Designing a minibinder for a Lewinellaceae DUF2141 protein

A tryptophan in a loop is the landmark of this site on a DUF2141 domain-containing protein from Lewinellaceae. Three helices of the 68-residue starting minibinder touch it. All structures and outcomes here are computed, not measured.

Target: MLALLFHLLLLVPGPQSVDLIVTTTGEATGKVHVAVFATPEDFASDASLTGTVQPFTQPSTKLALDLPAAGTYVFAAFQDLNGNGKLDTNFLGVPTEPYGFTRTPPSKWRSPSFGEVATEIGDGAAVARIQLKTWKEY

Starting binder: GSPFADFLLKHRRLERHMRAVERYLPELAEDFKRAADDLDEDEVARRLARLIERAEASPEFLRDRARQ

Predicted complex (target, then binder):
């Protein structure tokens, strides 16, 4: 009983550390906001697993994130230029602040699905990258 | 929620508007999407707003609304 339970615990992946590196095509001012999504359902409902906010720095901003396990995740980020804590849009919903995901969305005319922008995070120390772009640059 | 909640909701609004324009004005929608590569975000919104008005005035749209 105890030996079997011990073997089962050793098979379960432990917490995973990720360094997220965020860059921008523009000026690195304001704050970087990050959210992480663990499942397609969570992404579709905007139910982030975790997130963080950090001042933007050049040449890049590095953010440390702790995930519960290795797996497939979406990392999303935006540059908050005016400090309001939101990714701003104009009146028709076109983003007006730089944003990005771990992979380039296939279309700027719709929200991407989890599978279109997700990345694999393996065991051990992991690095993920997002390049922020304006909507026009997509 | 997350700080992306407002963005994701509003970006679905953009998608909904584009699908409506594509449905009722397909040739104009395709031309607009190509032209948008050279437009800033506010000019995109202004032109899309005009296309939405034209789509909502179309006979096809008015027939679809009357069924509801």
């Amino acid at each position: 009983m105890l030996a079997l339970l011990f073997h089962l615990l050793l098979l379960v992946p432990g917490p995973q550390s990720v360094d997220l590196i965020v860059t921008t095509t523009g000026e690195a001012t304001g704050k970087v906001h990050v959210a992480v999504f663990a499942t397609p359902e969570d992404f579709a409902s905007d139910a982030s697993l975790t997130g963080t906010v950090q001042p933007f720095t050049q040449p890049s901003t590095k953010l440390a994130l702790d995930l519960p396990a290795a797996g497939t995740y979406v990392f999303a980020a935006f540059q908050d230029l005016n400090g309001n804590g939101k990714l701003d849009t104009n009146f028709l919903g076109v983003p007006t602040e730089p944003y990005g995901f771990t992979r380039t969305p296939p279309s700027k005319w719709r929200s991407p699905s989890f599978g279109e922008v997700a990345t694999e995070i393996g065991d051990g120390a992991a690095v993920a990258r997002i390049q922020l772009k304006t909507w026009k640059e997509y | 929620g997350s700080p992306f909640a407002d963005f994701l909701l509003k970006h679905r609004r953009l998608e909904r508007h584009m699908r409506a324009v594509e449905r009722y004005l397909p040739e104009l929608a395709e031309d607009f999407k190509r032209a948008a590569d050279d437009l800033d975000e506010d000019e995109v919104a202004r032109r899309l707003a005009r296309l939405i008005e034209r789509a909502e005035a179309s006979p096809e749209f008015l027939r679809d609304r009357a069924r509801q």

The tryptophan is target W109. Nearby loops present target F91, L92 and V94, and strands supply A35, A76, A77 and F78. Below, residues belong to the binder unless marked as the target's. Each variant is built on the running best and compared with it.

1. Give a verdict on R12L/L14Q: is predicted binding tighter, looser or the same? Result: Much looser. In helix 1, R12 hydrogen-bonds to the backbone of target A44, and L14 rests against target V94 and W109. Leucine's side chain cannot make that bond, and glutamine brings polarity to a hydrophobic patch. Either could matter, but the variant cannot be placed reliably.

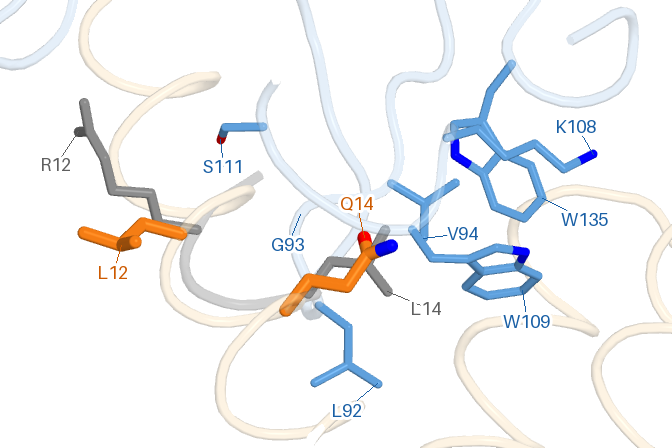
L14Q and R12L with target V94 and W109; close-ups show old side chains in gray, new ones in orange and target residues in blue. Dashes in these pictures mark polar contacts in a single prediction; only those that persist from model to model count as bonds in the text.

2. Assume K10F/L28Q/K33L/R65K is introduced. Is binding predicted to drop? Result: Yes, it drops. F10 adds target G93 to its contact with target T89, L33 still meets target W109, and positions 28 and 65 make no lasting contact. Elsewhere, L14 leaves target V94 and D37 loses its salt bridge to target K108, which may outweigh the new packing.

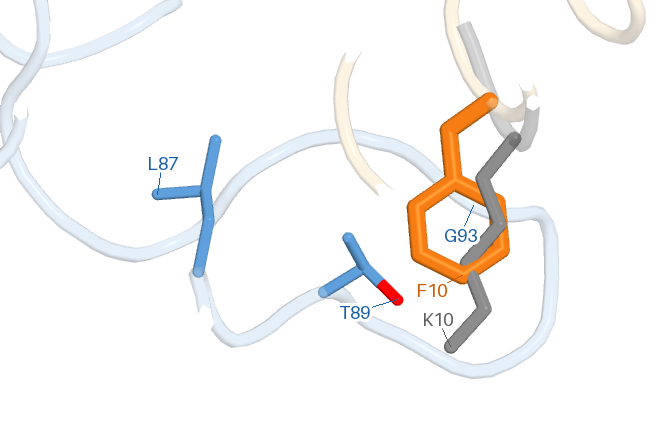
K10F with target L87, T89 and G93.

3. What is the verdict on D6K/F32Q/V44A? Result: Unfavourable, with weaker predicted binding. K6 only grazes target D46. In helix 2, Q32 offers target W109 an amide instead of an aromatic ring, while the shorter A44 in helix 3 reaches only target W135. Thinner hydrophobic cover for the tryptophan is a plausible cause.

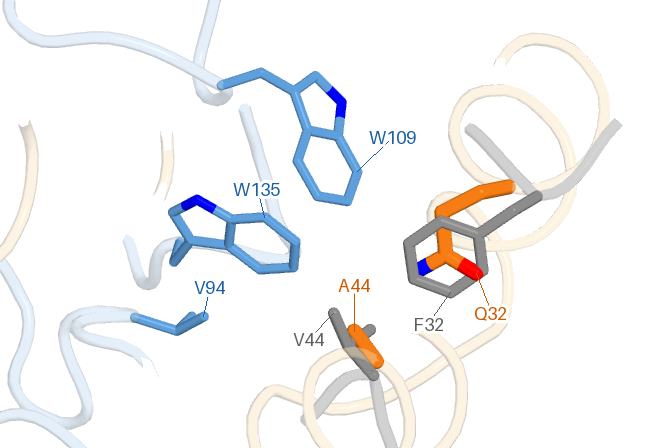
V44A and F32Q with target V94, W109 and W135.

4. Up, down or flat: predicted binding after K10R/D40N/D42L? Result: Down. R10 lies against target T89 as lysine did, while N40 and L42 merely brush target K136 and N90, respectively. Removing two acids may make the binder less attractive to nearby target lysines, and the salt bridge from D37 to target K108 disappears.

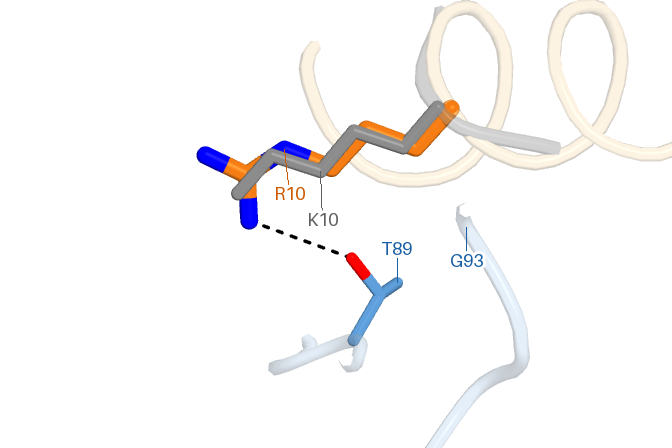
K10R with target T89 and G93.

5. If we make F4Y/R12I/M18F/E41Q, do we lose predicted affinity? Result: Yes, it falls sharply. Originally, F4 sits on the target's strands, R12 bonds to target A44, M18 touches target W109, and E41 bonds to target N90 and K136. Tyrosine's hydroxyl may suit the nonpolar strand patch poorly, but no dependable pose emerges to help separate the edits.

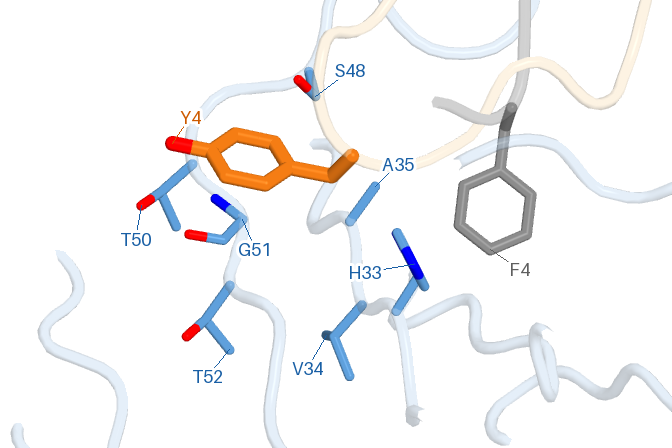
F4Y, laid onto the earlier design's pose, with target H33, A35 and S48.

6. Give a verdict on E15Y/V44F: is predicted binding tighter, looser or the same? Result: Far looser. Y15 adds hydrogen bonds to the backbone of target K108 and R110, and F44 adds target V94 to its neighbours. However, P3, F7 and H11 all lose contacts, suggesting that the bulky rings unseat helix 1.

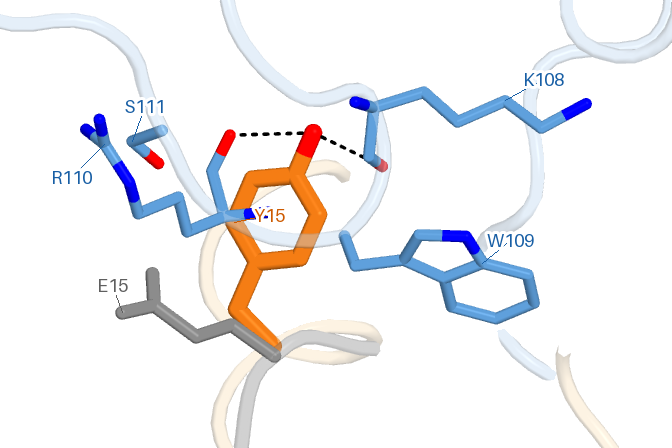
E15Y with target K108, W109, R110 and S111.

7. Assume K10R/D37P is introduced. Is binding predicted to drop? Result: Yes, it weakens. R10 stays on target T89, and D6 gains a salt bridge to target K86. P37 gives up the salt bridge to target K108, and proline, lacking a backbone NH, may also distort helix 2.

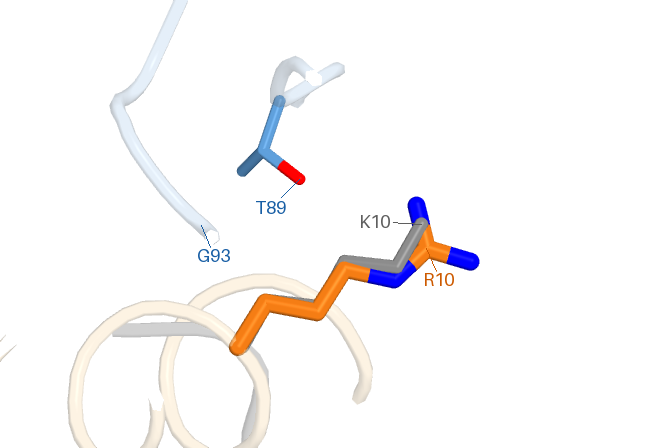
K10R with target T89 and G93.

8. What is the verdict on S2R/D6N/K10M/V44D? Result: Very unfavourable, with much weaker predicted binding. R2 trades serine's hydrogen bond to target D46 for one to target S45, N6 skims the loop around target L87, and M10 moves from target T89 to G93. D44 abandons target W109 and W135, and F32 also loses target W109. A carboxylate probably fits badly between these rings.

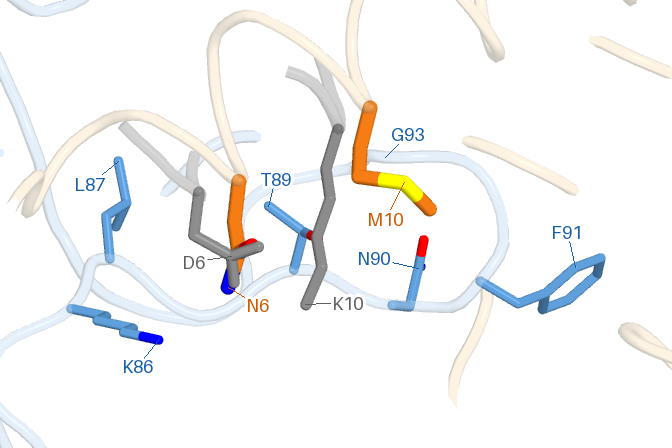
K10M and D6N with target K86, L87, T89 and G93.

9. Up, down or flat: predicted binding after A5E/V44Y? Result: Steeply down. E5 keeps the backbone bond to target D46 but stops packing there, and puts like charges close together. Y44 swaps target W109 for V94, while L14 and E41 lose hydrophobic contacts. Valine seems well sized here, though every replacement has come with other edits.

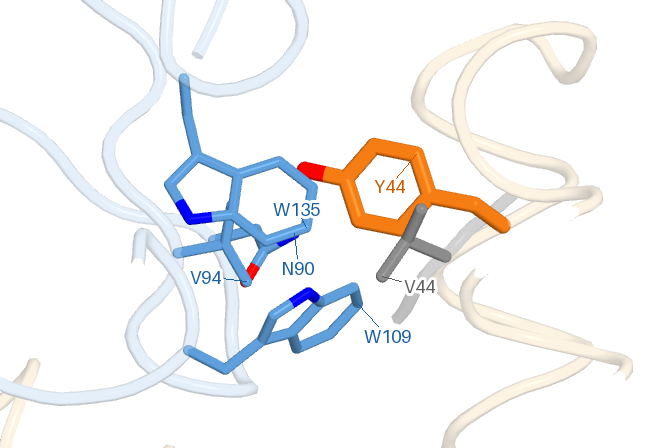
V44Y with target V94, W109 and W135.

10. If we make K33P/E41Q, do we lose predicted affinity? Result: Yes, a great deal. P33 still touches target W109 but may bend helix 2. Q41, in helix 3, keeps target N90 and V94 yet loses target W135 and the bond to target K136's backbone. That bond may depend on the carboxylate.

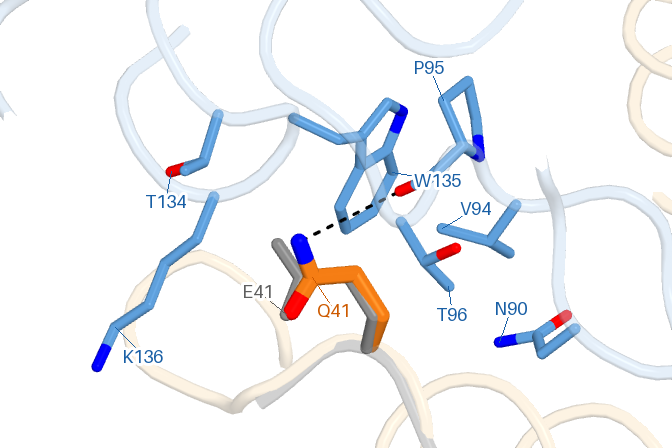
E41Q with target N90, V94, W135 and K136.

11. Give a verdict on D6N/K10R/E30A: is predicted binding tighter, looser or the same? Result: Tighter, and this becomes the running best. N6 grazes target K86, R10 remains on target T89, and A30 makes no stable contact. H11 gains a bond to target R110's backbone and S2 packs against target D46, so helix 1 may sit better. K10R also appeared in losing variants, so it cannot simply take the credit.

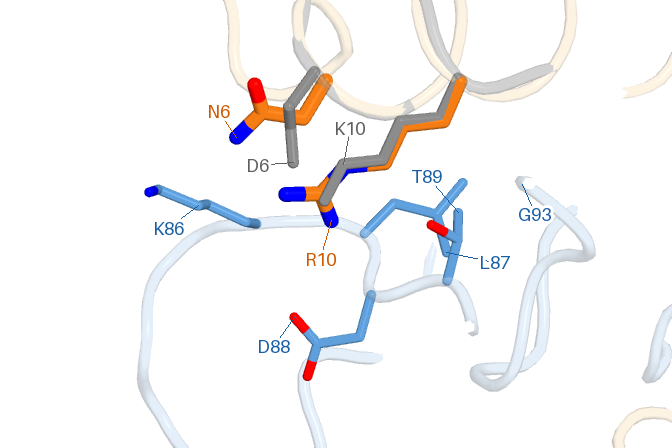
K10R and D6N with target K86, L87 and T89.

12. Assume L9R/D37L is introduced. Is binding predicted to drop? Result: Yes, it declines. Position 9 has no lasting target contact with either side chain. Uncharged L37 cannot keep the salt bridge to target K108, and S2 stops packing on target D46. Losing the charge pair may be costly in this setting.

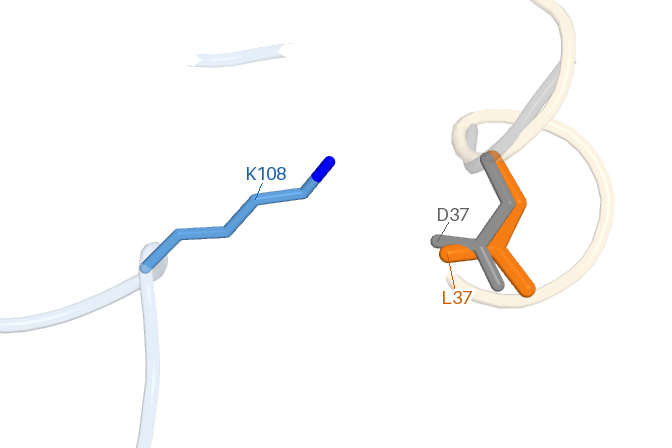
D37L with target K108.

13. What is the verdict on L8H/L14Q/I52A? Result: Strongly unfavourable for predicted binding. H8 adds bonds to target F43 and S111, while A52 lets go of target L92. Q14 gains a backbone bond to target L92 but loses target W135, and H11 loses its bonds to target K108 and R110. Both variants with L14Q fare very badly, hinting that this position needs a hydrophobe.

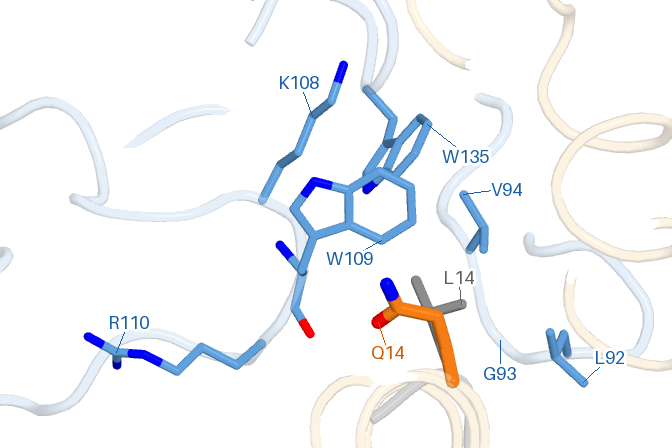
L14Q with target L92, V94, W109 and W135.

14. Up, down or flat: predicted binding after L9R/I52A? Result: Up, and both edits join the running best. R9 stays off the target and A52 again releases target L92. That leucine now meets R13 and forms a backbone bond with L14, while H11 reaches target P95. Trimming helix 3 may let the target loop settle against helix 1. The earlier losses with these edits likely reflect their partners.

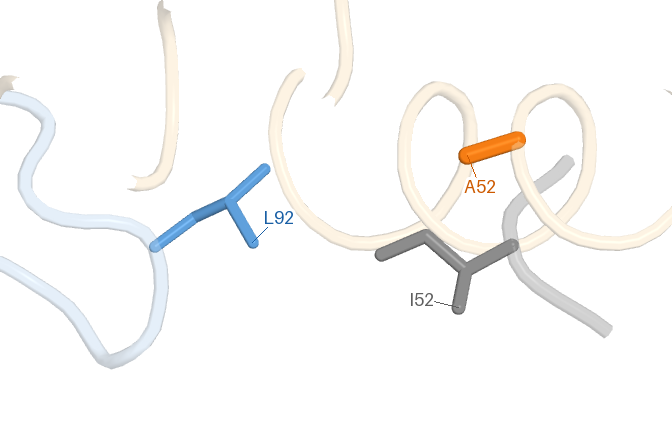
I52A with target L92.

15. If we make A5G/R13I/A20I/D37L, do we lose predicted affinity? Result: No, we gain it, and all four edits are kept. G5 retains the backbone bond to target D46, I13 gives target L92 a fully hydrophobic partner, and I20 has no steady contact. N6 and R10 gain bonds to the backbones of target L87 and N90, respectively. D37 had already lost its salt bridge, which may explain why leucine is now tolerated.

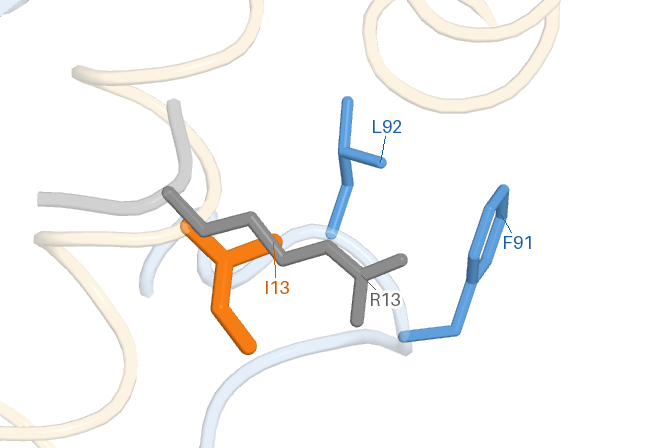
R13I with target F91 and L92.

16. Give a verdict on S2R/F4I/A45F: is predicted binding tighter, looser or the same? Result: Much looser. R2 loses serine's bonds to target D46, and I4 keeps the strand contacts but not target L87. F45 spreads beyond target F91 and L92 to N90, V94 and W135, yet P3, N6 and R10 all lose hydrogen bonds. The binder's N-terminal end appears to lose its grip.

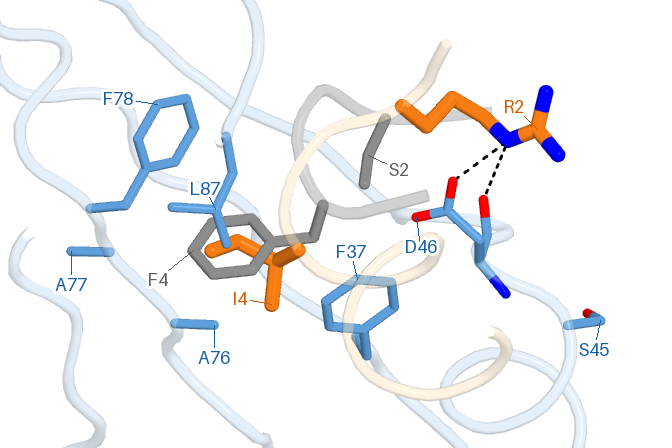
F4I and S2R with target D46, F78 and L87.

The overall best is variant 15, carrying A5G/D6N/L9R/K10R/R13I/A20I/E30A/D37L/I52A. It is predicted to bind far better than the starting design, with a confidently modelled interface.

Final binder: GSPFGNFLRRHRILERHMRIVERYLPELAADFKRAALDLDEDEVARRLARLAERAEASPEFLRDRARQ

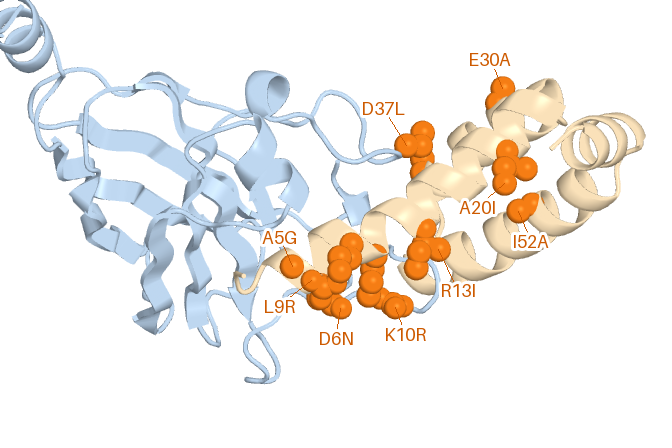
The final complex, with the target pale blue, the binder pale orange and side chains that differ from the start as orange spheres.

What does this target want? No edit was tested alone, so these are inferences. The predictions favor nonpolar cover for target W109, notably from L14, M18, F32, A36 and a compact V44. They favor F4 on the strand patch, F7 against target L87, P95 and Y99, and aliphatic side chains at 13, 45 and 48 around target L92, with room left at 52.

Polar anchors complete the modelled interface: S2 to target D46, N6 to target L87, R10 to target T89 and N90, H11 to target K108 and S111, and E41 to target N90 and K136. The predictions weigh against polar residues at 14, 32 or 44, large rings at 44 or 45, arginine at 2 and proline in helix 2. Extra local contacts are not expected to help if they cost helix 1 its existing ones.